# Substitutions in a nanobody against a YolD-like protein

The starting nanobody sat across a helix of the YolD-like protein from Virgibacillus and reached onto neighbouring strands. Structures and binding effects alike were computed from modelled interfaces, not measured.

Target sequence: MSKDRGTIKWASLMLPEHVKLLQDMWRDDYRMSRPVLDSQETEMLNAQILEAFEYKSAISVSIYSDGTVINRLGIITKLDSQTNNVILQLTDSTQITIAFDDILSITIR

Starting nanobody: QVQLQESGGGLVQPGGSLRLSCAASGSTSIIYSTGWYRQPPGKQREWVATIGLFGRTFYADSVKGRFAISRDNAKNTVYLQMNDLKPEDTAVYYCNAKTRSSESWGQGTQVTVSS

The predicted pose of the binder on its target:
């Protein structure tokens, strides 16, 4: 049985139902809920987004996606406050639409 | 600099409602945060509610569930709907707006909650 869920051990047999139970518990433990930004964090994020948009700065955007955080590099080309979306042009010139509620932080590069 | 004009204050009985308005003018700068503050008689100004660039809203614990902040982008106006008003809500209410370069305040509007 592989007894360790975080480190690959190549030598053990486990009962299938025990493996699935441990995997389900482990997956649930690592799945994060959507972080909720407070008023000051949201205000700072909005100011940073606006600055990056005005100067067309290259940024790294941290995005909440289905229980995890992913990062994208690009330039903000549009702020759409009616739909609450940000349009990010990636380095390969493709554009993605990011819901504001999914943006956790940005870093101006 | 953004100019802010509040309106909608007045005298109201406990349990009543008022809607405050904050109209913005005078600048093409993008406002990334608009908020309401209040100053009760003899006390310091305290935060009430905020609405951000993308519409996320925040409330002080004392007003959650009773007050609602909203925005009409076409009119450049932010509203504070105040329901189930209590005597402790009596204050001068101020609108605040932030741009990258400045922070602006309105002149204030009086709200009095009394029998």
């Amino acid at each position: 049985m592989s007894k360790d869920r975080g480190t690959i051990k190549w030598a053990s047999l486990m009962l299938p139902e025990h493996v699935k139970l441990l995997q389900d518990m482990w997956r649930d433990d690592y799945r994060m809920s959507r972080p909720v930004l407070d008023s000051q964090e949201t205000e700072m994020l909005n100011a940073q987004i606006l600055e990056a948009f005005e100067y067309k700065s290259a940024i790294s955007v941290s995005i909440y996606s289905d229980g995890t955080v992913i990062n994208r590099l690009g330039i903000i080309t549009k702020l759409d406050s009616q739909t609450n979306n940000v349009i990010l042009q990636l380095t390969d010139s493709t554009q993605i639409t990011i819901a504001f509620d999914d943006i956790l932080s940005i870093t101006i590069r | 600099q953004v100019q802010l004009q509040e309106s909608g204050g007045g005298l109201v009985q406990p349990g009543g409602s008022l809607r405050l308005s904050c109209a913005a003018s005078g600048s093409t700068s993008i406002i990334y945060s608009t908020g309401w503050y209040r100053q009760p008689p003899g006390k310091q100004r305290e935060w009430v509610a905020t609405i951000g660039l993308f519409g996320r809203t925040f409330y002080a614990d004392s007003v959650k569930g009773r007050f609602a902040i909203s925005r009409d982008n076409a009119k450049n106006t932010v509203y504070l709907q105040m329901n189930d008003l209590k005597p402790e809500d009596t204050a001068v209410y101020y609108c605040n707006a932030k741009t990258r370069s400045s922070e602006s305040w309105g002149q204030g509007t009086q709200v009095t909650v009394s029998s």

Numbering runs sequentially along each chain, not by an antibody scheme. In CDR1, Ile30, Tyr32 and Ser33 lay along the target's helix between Glu43 and Leu50. In CDR2, Phe54 occupied a largely hydrophobic patch around the target's Ile49 and Val86, with Leu53, Arg56 and Phe58 making contacts nearby. In CDR3, Lys98 and Arg100 paired with the target's Glu43 and Glu54, respectively.

Each design was built from and compared with the reference, the best design up to that point.

## 1. S33L

Ser33 in CDR1 touched the target's Glu43 and hydrogen-bonded to it. Leucine was predicted to diminish binding sharply, and no reliable pose emerged. A larger, nonpolar side chain probably fitted poorly against that carboxylate.

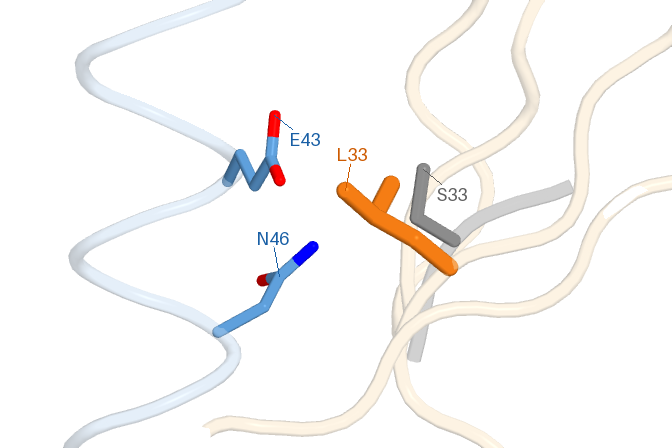
S33L near target Glu43 and Asn46, with the old side chain gray, the new one orange and target residues blue, as in all close-ups. These views use one predicted model apiece and draw its polar contacts as dashes; the text goes by what most predictions agree on, which may be fewer bonds.

## 2. Y32N+F54R

Tyr32 covered the target's Glu43, Asn46, Ala47 and Leu50, while Phe54 lay among its Ile49, Leu79, Asn84, Val86 and Phe100. The calculation strongly disfavored the pair and could not place the nanobody with confidence. Both substitutions put polar groups against partly hydrophobic surface, so either could have been responsible.

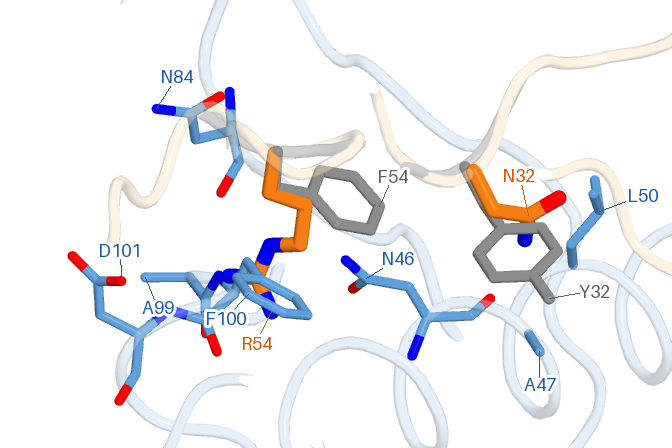
Y32N+F54R laid onto the reference pose, near target Asn46, Leu50, Asn84 and Phe100.

## 3. L53F+R100S

Leu53 rested on the target's Asn46. Arg100 lay against the target's Leu50, Glu51 and Tyr55, with a hydrogen bond to that tyrosine and a salt bridge to Glu54. This design was predicted to boost binding and became the reference.

The new Phe53 reached the target's Leu79 and Ser81, Ser100 hydrogen-bonded to its Glu54, and Arg56 gained contact with its Phe100. The ring's reach may have outweighed the lost salt bridge, although the substitutions were not separated.

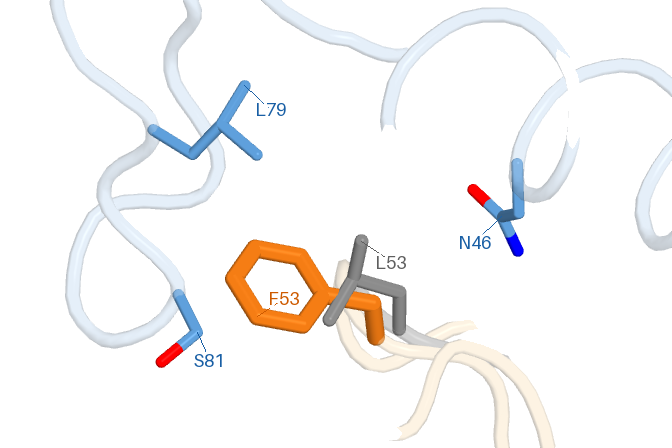
L53F with target Asn46, Leu79 and Ser81.

## 4. Y32M

Tyr32 spanned the target's helix from Glu43 to Leu50. Methionine here was heavily disfavored by the calculation. It kept the target's Ala47 and Leu50 but left Glu43 and Asn46, and the binder's Ser33 also lost hold of Glu43. Hydrophobicity alone apparently could not replace the tyrosine's shape and coverage.

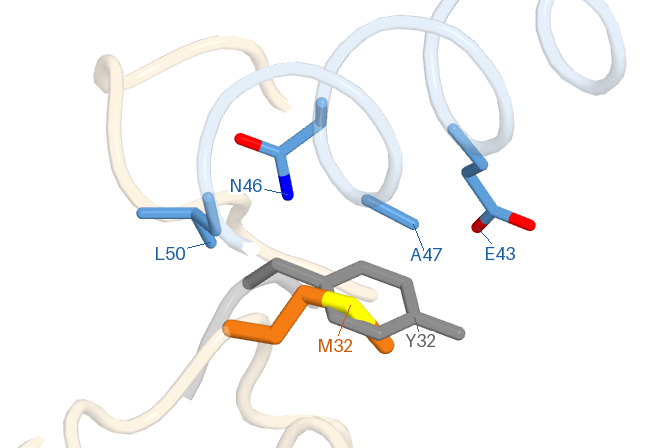
Y32M with target Glu43, Asn46, Ala47 and Leu50.

## 5. F58L

Phe58 in CDR2 lay over the target's Asp38, Ser39 and Thr42, where the helix begins. Leucine was predicted to diminish binding greatly. It retained only Ser39, and the binder's Arg56 lost its hydrogen bond to the target's Thr42, though Tyr32 gained a backbone bond to Asn46. The branched side chain seemed too small to cover this surface.

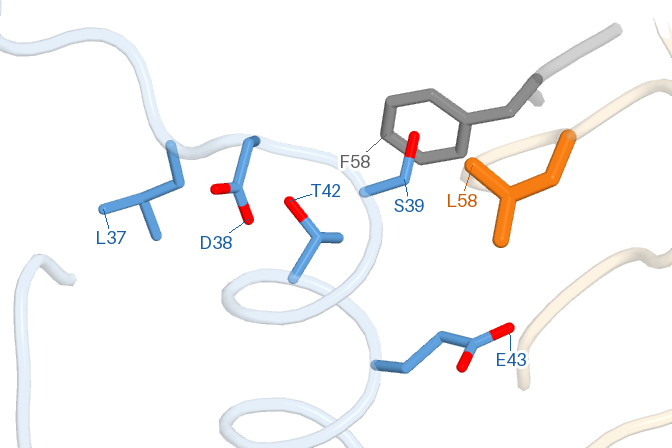
F58L with target Asp38, Ser39 and Thr42.

## 6. I30F+S101R

Ile30 touched the target's Leu50 and Phe53, whereas Ser101 in CDR3 had no lasting contact. The calculation favored the combination, and both substitutions were carried forward.

Phe30 kept the same partners, Arg101 formed a salt bridge with the target's Glu54, and Tyr32 slipped off its Leu50. Restoring a positive charge beside Glu54 plausibly helped, but so might the larger ring.

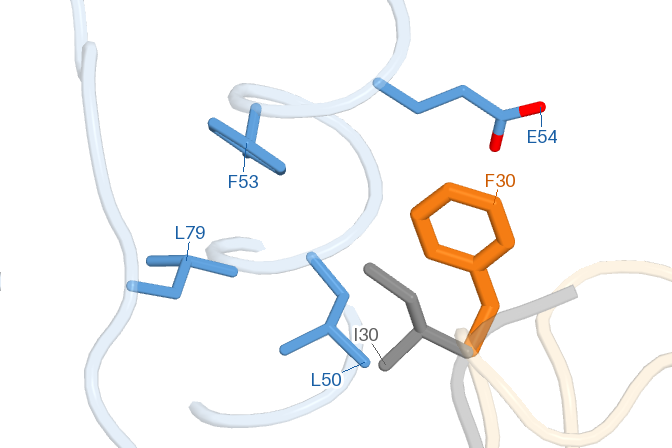
I30F with target Leu50, Phe53, Glu54 and Leu79.

## 7. G55K

Gly55 in CDR2 only grazed the target's Asn84. Lysine left predicted binding essentially unchanged and was not kept. It brushed the target's Ser81, Gln82 and Asn84, while the binder's Phe54 gained a backbone hydrogen bond to Asn46. The lysine probably remained mostly in solvent.

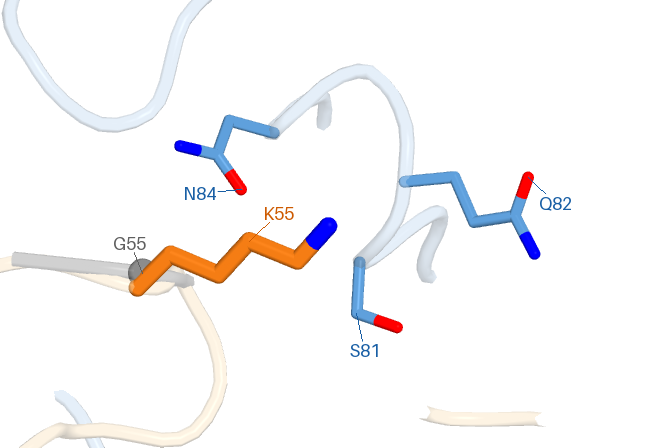
G55K with target Ser81, Gln82 and Asn84.

## 8. F58Y

This substitution added a hydroxyl to the ring covering the target's Asp38, Ser39 and Thr42. It was predicted to diminish binding. Tyr58 kept all those partners and even hydrogen-bonded to Thr42, so the contacts did not explain the loss. Perhaps the new bond failed to repay the cost of desolvating the hydroxyl.

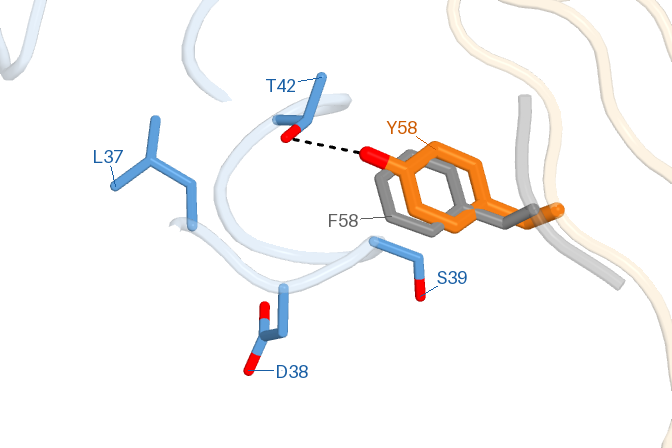
F58Y with target Asp38, Ser39 and Thr42.

## 9. G52Y

Gly52 in CDR2 made only glancing contact with the target's Asn46. Tyrosine was predicted to boost binding, giving a new reference.

Its ring settled against the target's Thr42, Glu43 and Asn46, and the backbones of the binder's Phe53 and Phe54 gained hydrogen bonds to Asn46. CDR1 adjusted: Tyr32 regained the target's Leu50 as Phe30 left it, while Tyr32's packing and Ser33's hydrogen bond with Glu43 disappeared. The ring probably filled space that glycine had left empty.

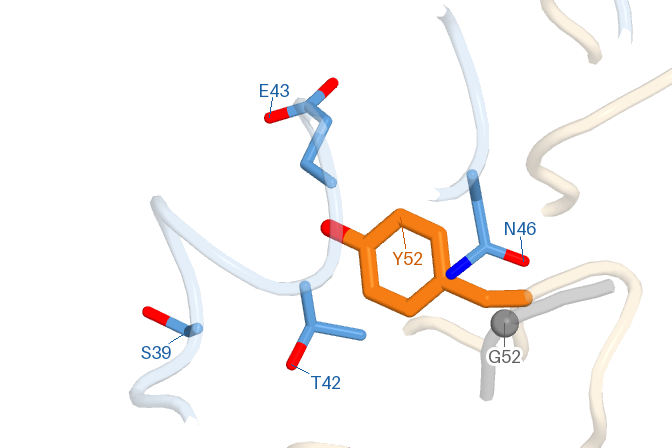
G52Y with target Ser39, Thr42, Glu43 and Asn46.

## 10. Y32S+R56G

Tyr32 now rested on the target's Asn46, Ala47 and Leu50; Arg56 touched its Thr42 and Phe100 and paired with Asp101. Shrinking both was strongly disfavored by the calculation. Ser32 reached only Asn46, Gly56 held nothing steadily, and Phe30 shifted from the target's Glu54 to Leu50. Lost packing and the lost salt bridge could both have contributed.

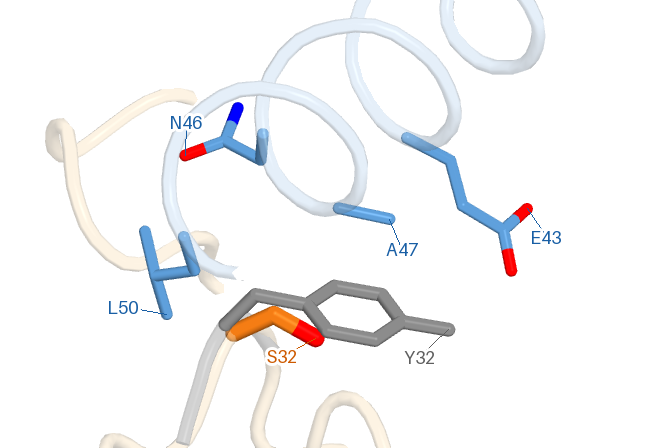
Y32S with target Glu43, Asn46, Ala47 and Leu50.

## 11. F53P

The binder's Phe53 contacted the target's Leu50, Leu79 and Ser81, and its backbone hydrogen-bonded to Asn46. With proline, predicted binding was much diminished and the pose became uncertain. Proline lacks both the ring's reach and an amide hydrogen, and it may have distorted CDR2.

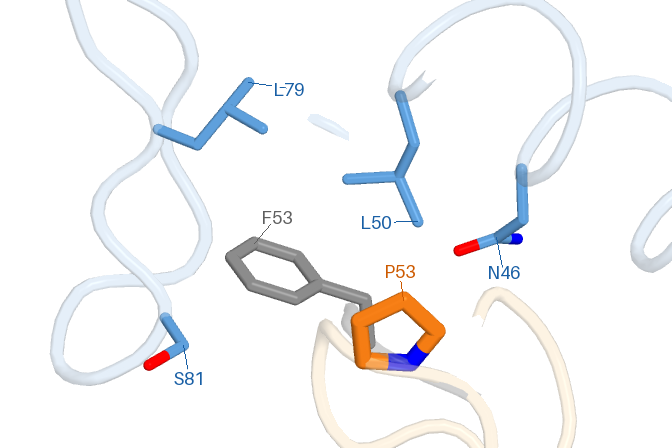
F53P with target Asn46, Leu50, Leu79 and Ser81.

## 12. F30I+Y32V

Phe30 lay against the target's Phe53 and Glu54, and Tyr32 against its Asn46, Ala47 and Leu50. The calculation disfavored this design by a wide margin. Yet Val32 kept the same partners, and Ile30 touched the target's Leu50 and Phe53, although Ser100 left its Glu51. These modest changes hardly explained the drop; smaller side chains may simply have buried less surface.

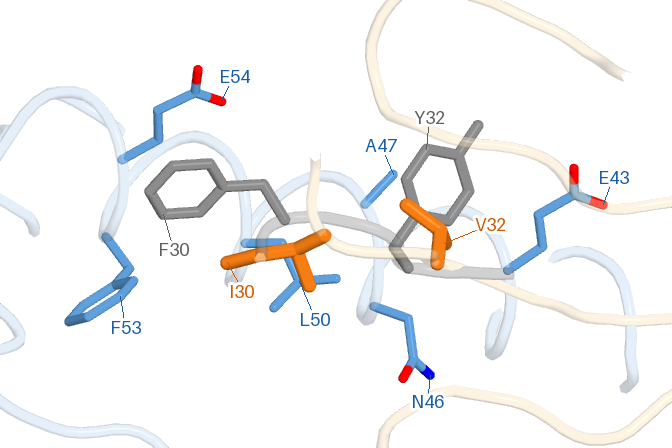
F30I+Y32V with target Asn46, Ala47, Leu50, Phe53 and Glu54.

## 13. Y52R

Tyr52 sat against the target's Thr42, Glu43 and Asn46. Arginine was predicted to diminish binding severely, and no dependable pose was found. Despite the nearby glutamate, this site seemed to suit a flat, neutral ring better than a flexible, charged chain.

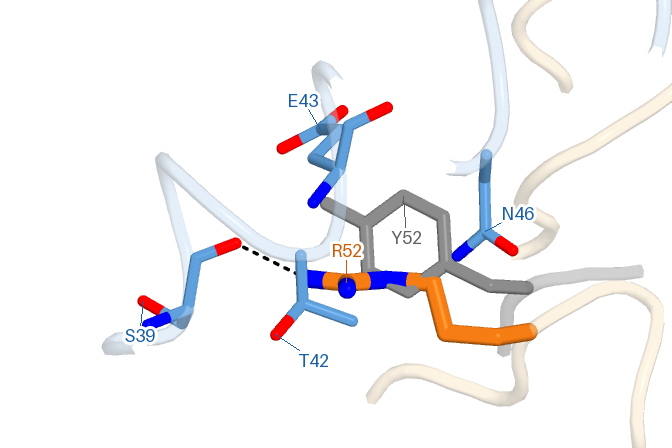
Y52R with target Ser39, Thr42, Glu43 and Asn46.

## 14. F54K+F58W

Phe54 nestled among the target's Ile49, Asn84, Val86 and Phe100, with backbone hydrogen bonds to Asn46 and Asn84. Phe58 covered the target's Asp38, Ser39 and Thr42. The pair was heavily disfavored by the calculation and yielded no convincing pose. Lysine would bring charge into a hydrophobic patch, and tryptophan may have crowded the start of the helix.

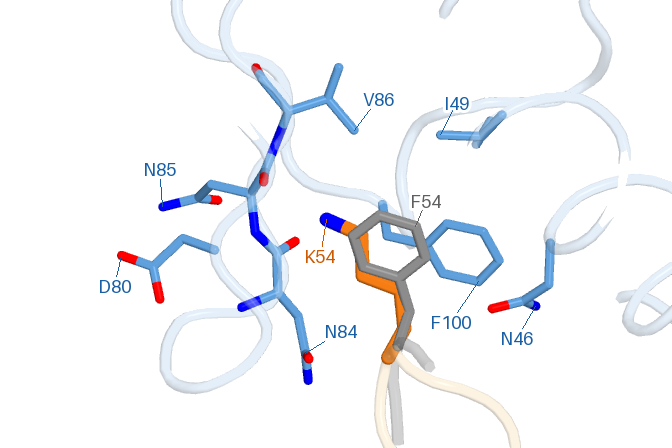
F54K laid onto the reference pose, near target Ile49, Asn84, Val86 and Phe100.

## 15. S33T+R101S

Ser33 no longer had a steady partner, while Arg101 formed a salt bridge with the target's Glu54 and both touched and hydrogen-bonded to its Tyr55. Together the substitutions were predicted to diminish binding markedly.

Thr33 merely skimmed the target's Asn46, and Ser101 had no stable contact. The binder's Tyr32 and Phe54 lost interactions with Asn46 and Phe30 left Glu54, though Arg56 regained its bond to Thr42. Losing the arginine was a likely cause, but threonine's extra methyl may also have disturbed the fit.

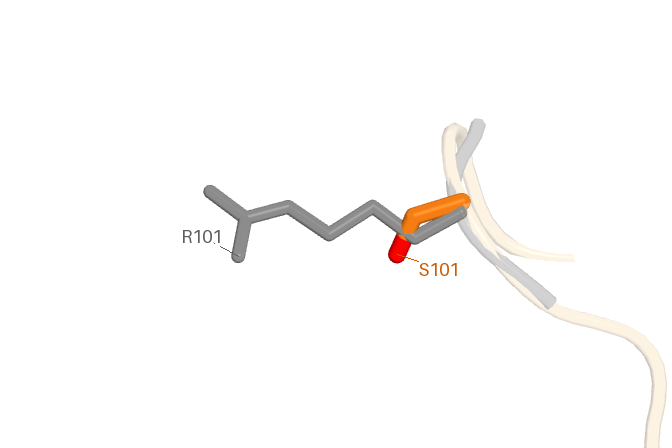
R101S, with the reference nanobody laid onto the new pose and no target residue close enough to draw.

## 16. F54W+S100D

Phe54 filled the patch around the target's Ile49, Val86 and Phe100; Ser100 touched the target's Glu51 and hydrogen-bonded to its Glu54. The calculation strongly disfavored this design, leaving its placement unresolved. Tryptophan may have been too bulky, and aspartate could have been repelled by the glutamates.

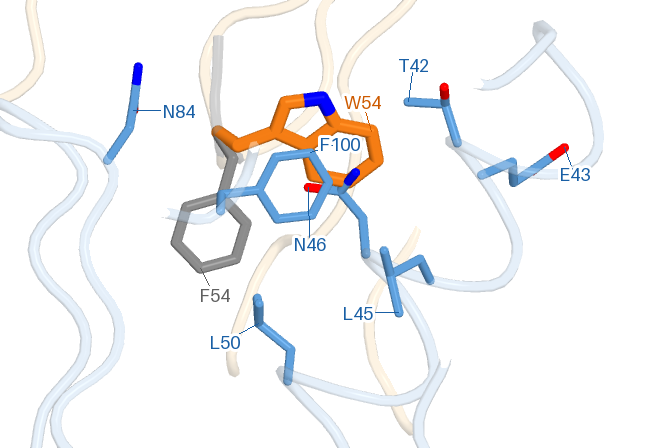
F54W laid onto the reference pose, near target Asn46, Leu50, Asn84 and Phe100.

## 17. Y52Q+F53L

Tyr52 covered the target's Thr42, Glu43 and Asn46, while the binder's Phe53 extended to Leu50, Leu79 and Ser81. Replacing both was predicted to diminish binding substantially.

Gln52 hydrogen-bonded to the target's Thr42, Asn46 and Ser39 backbone, and CDR1 recovered its contacts with Glu43. However, Leu53 reached only the target's Asn46 and Leu50, Arg56 left its Phe100, and Phe58 left its Asp38 and Thr42. The added hydrogen bonds apparently could not make up for the lost packing.

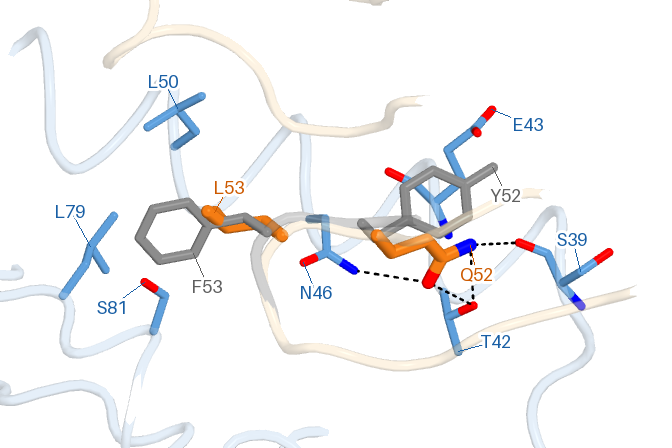
Y52Q+F53L with target Ser39, Thr42, Glu43, Asn46, Leu50 and Leu79.

## 18. Y32S+G55D

Tyr32 lay on the target's Asn46, Ala47 and Leu50, and Gly55 just reached its Asn84. This combination was sharply disfavored by the calculation. Ser32 scarcely met Asn46 and Leu50, Asp55 brushed the target's Ser81 and Asn84, and Arg56 gained a hydrogen bond to its Thr42. Since position 55 had tolerated lysine, losing the tyrosine was the likelier cause, though aspartate was never tested alone.

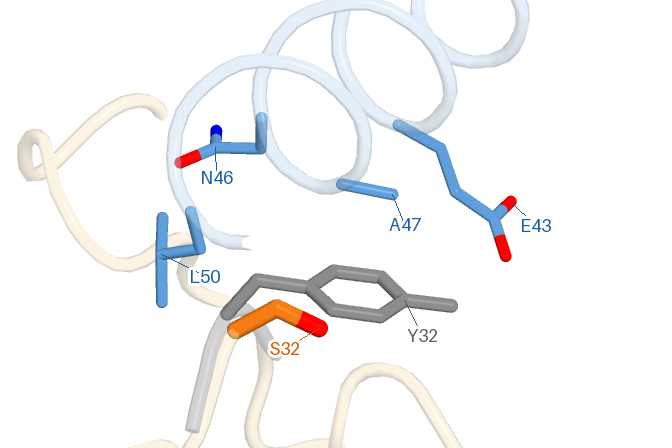
Y32S with target Glu43, Asn46, Ala47 and Leu50.

## 19. Y32W+R101W

Tyr32 rested on the middle of the target's helix, and Arg101 engaged its Glu54 and Tyr55. Tryptophan at both positions was predicted to diminish binding greatly.

Trp32 retained the target's Ala47 and Leu50 and made a backbone hydrogen bond to Asn46, while Trp101 simply leaned on Glu54. The salt bridges from the binder's positions 98 and 101 vanished, as did Phe30's contact with Glu54 and Phe54's bond to Asn46. Added bulk seemed a poor exchange for charge pairing.

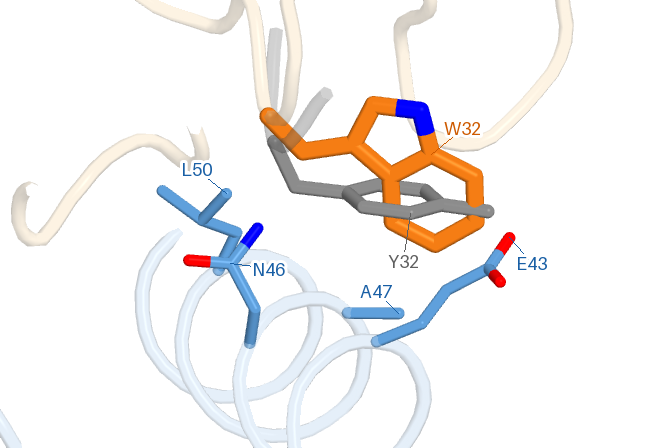
Y32W with target Glu43, Asn46, Ala47 and Leu50.

## What the predictions favored

The best design was the ninth, carrying I30F+G52Y+L53F+R100S+S101R. The calculation favored it strongly over the start and modelled its interface confidently.

Final nanobody: QVQLQESGGGLVQPGGSLRLSCAASGSTSFIYSTGWYRQPPGKQREWVATIYFFGRTFYADSVKGRFAISRDNAKNTVYLQMNDLKPEDTAVYYCNAKTSRSESWGQGTQVTVSS

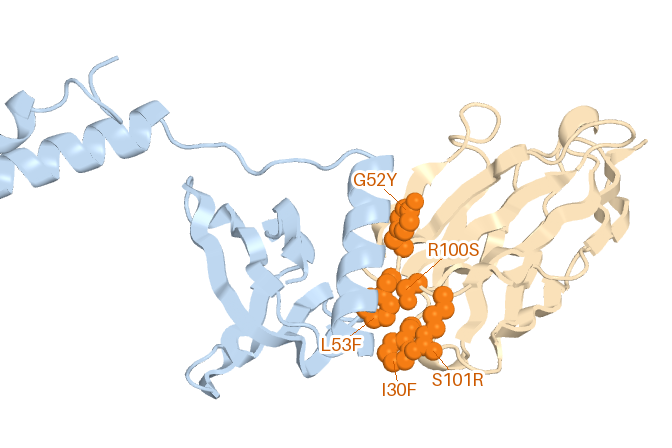
The final complex, with the target pale blue, the nanobody pale orange and side chains differing from the start as orange spheres.

The predictions favored a row of aromatic binder residues along the target's helix: Phe58 over Asp38, Ser39 and Thr42; Tyr52 on Thr42, Glu43 and Asn46; Tyr32 on Asn46, Ala47 and Leu50; and Phe30 by Phe53 and Glu54. The binder's Phe53 and Phe54 extended this packing to the target's Leu79, Val86 and Phe100, while their backbones held its Asn46.

Around this core, the favored design paired Arg56, Lys98 and Arg101 with the target's Asp101, Glu43 and Glu54, respectively, and kept a small polar residue at position 100. Evidence was cleanest at binder positions 32, 52, 53 and 58, where single substitutions were tested; several other preferences rested on paired changes or contacts alone.

The calculations argued against shrinking the rings, swapping them for tryptophan or adding a hydroxyl at position 58. They also disfavored designs with positive charge at 52 or 54, proline at 53, more bulk at 33, or aspartate at 100, beside the target's glutamates.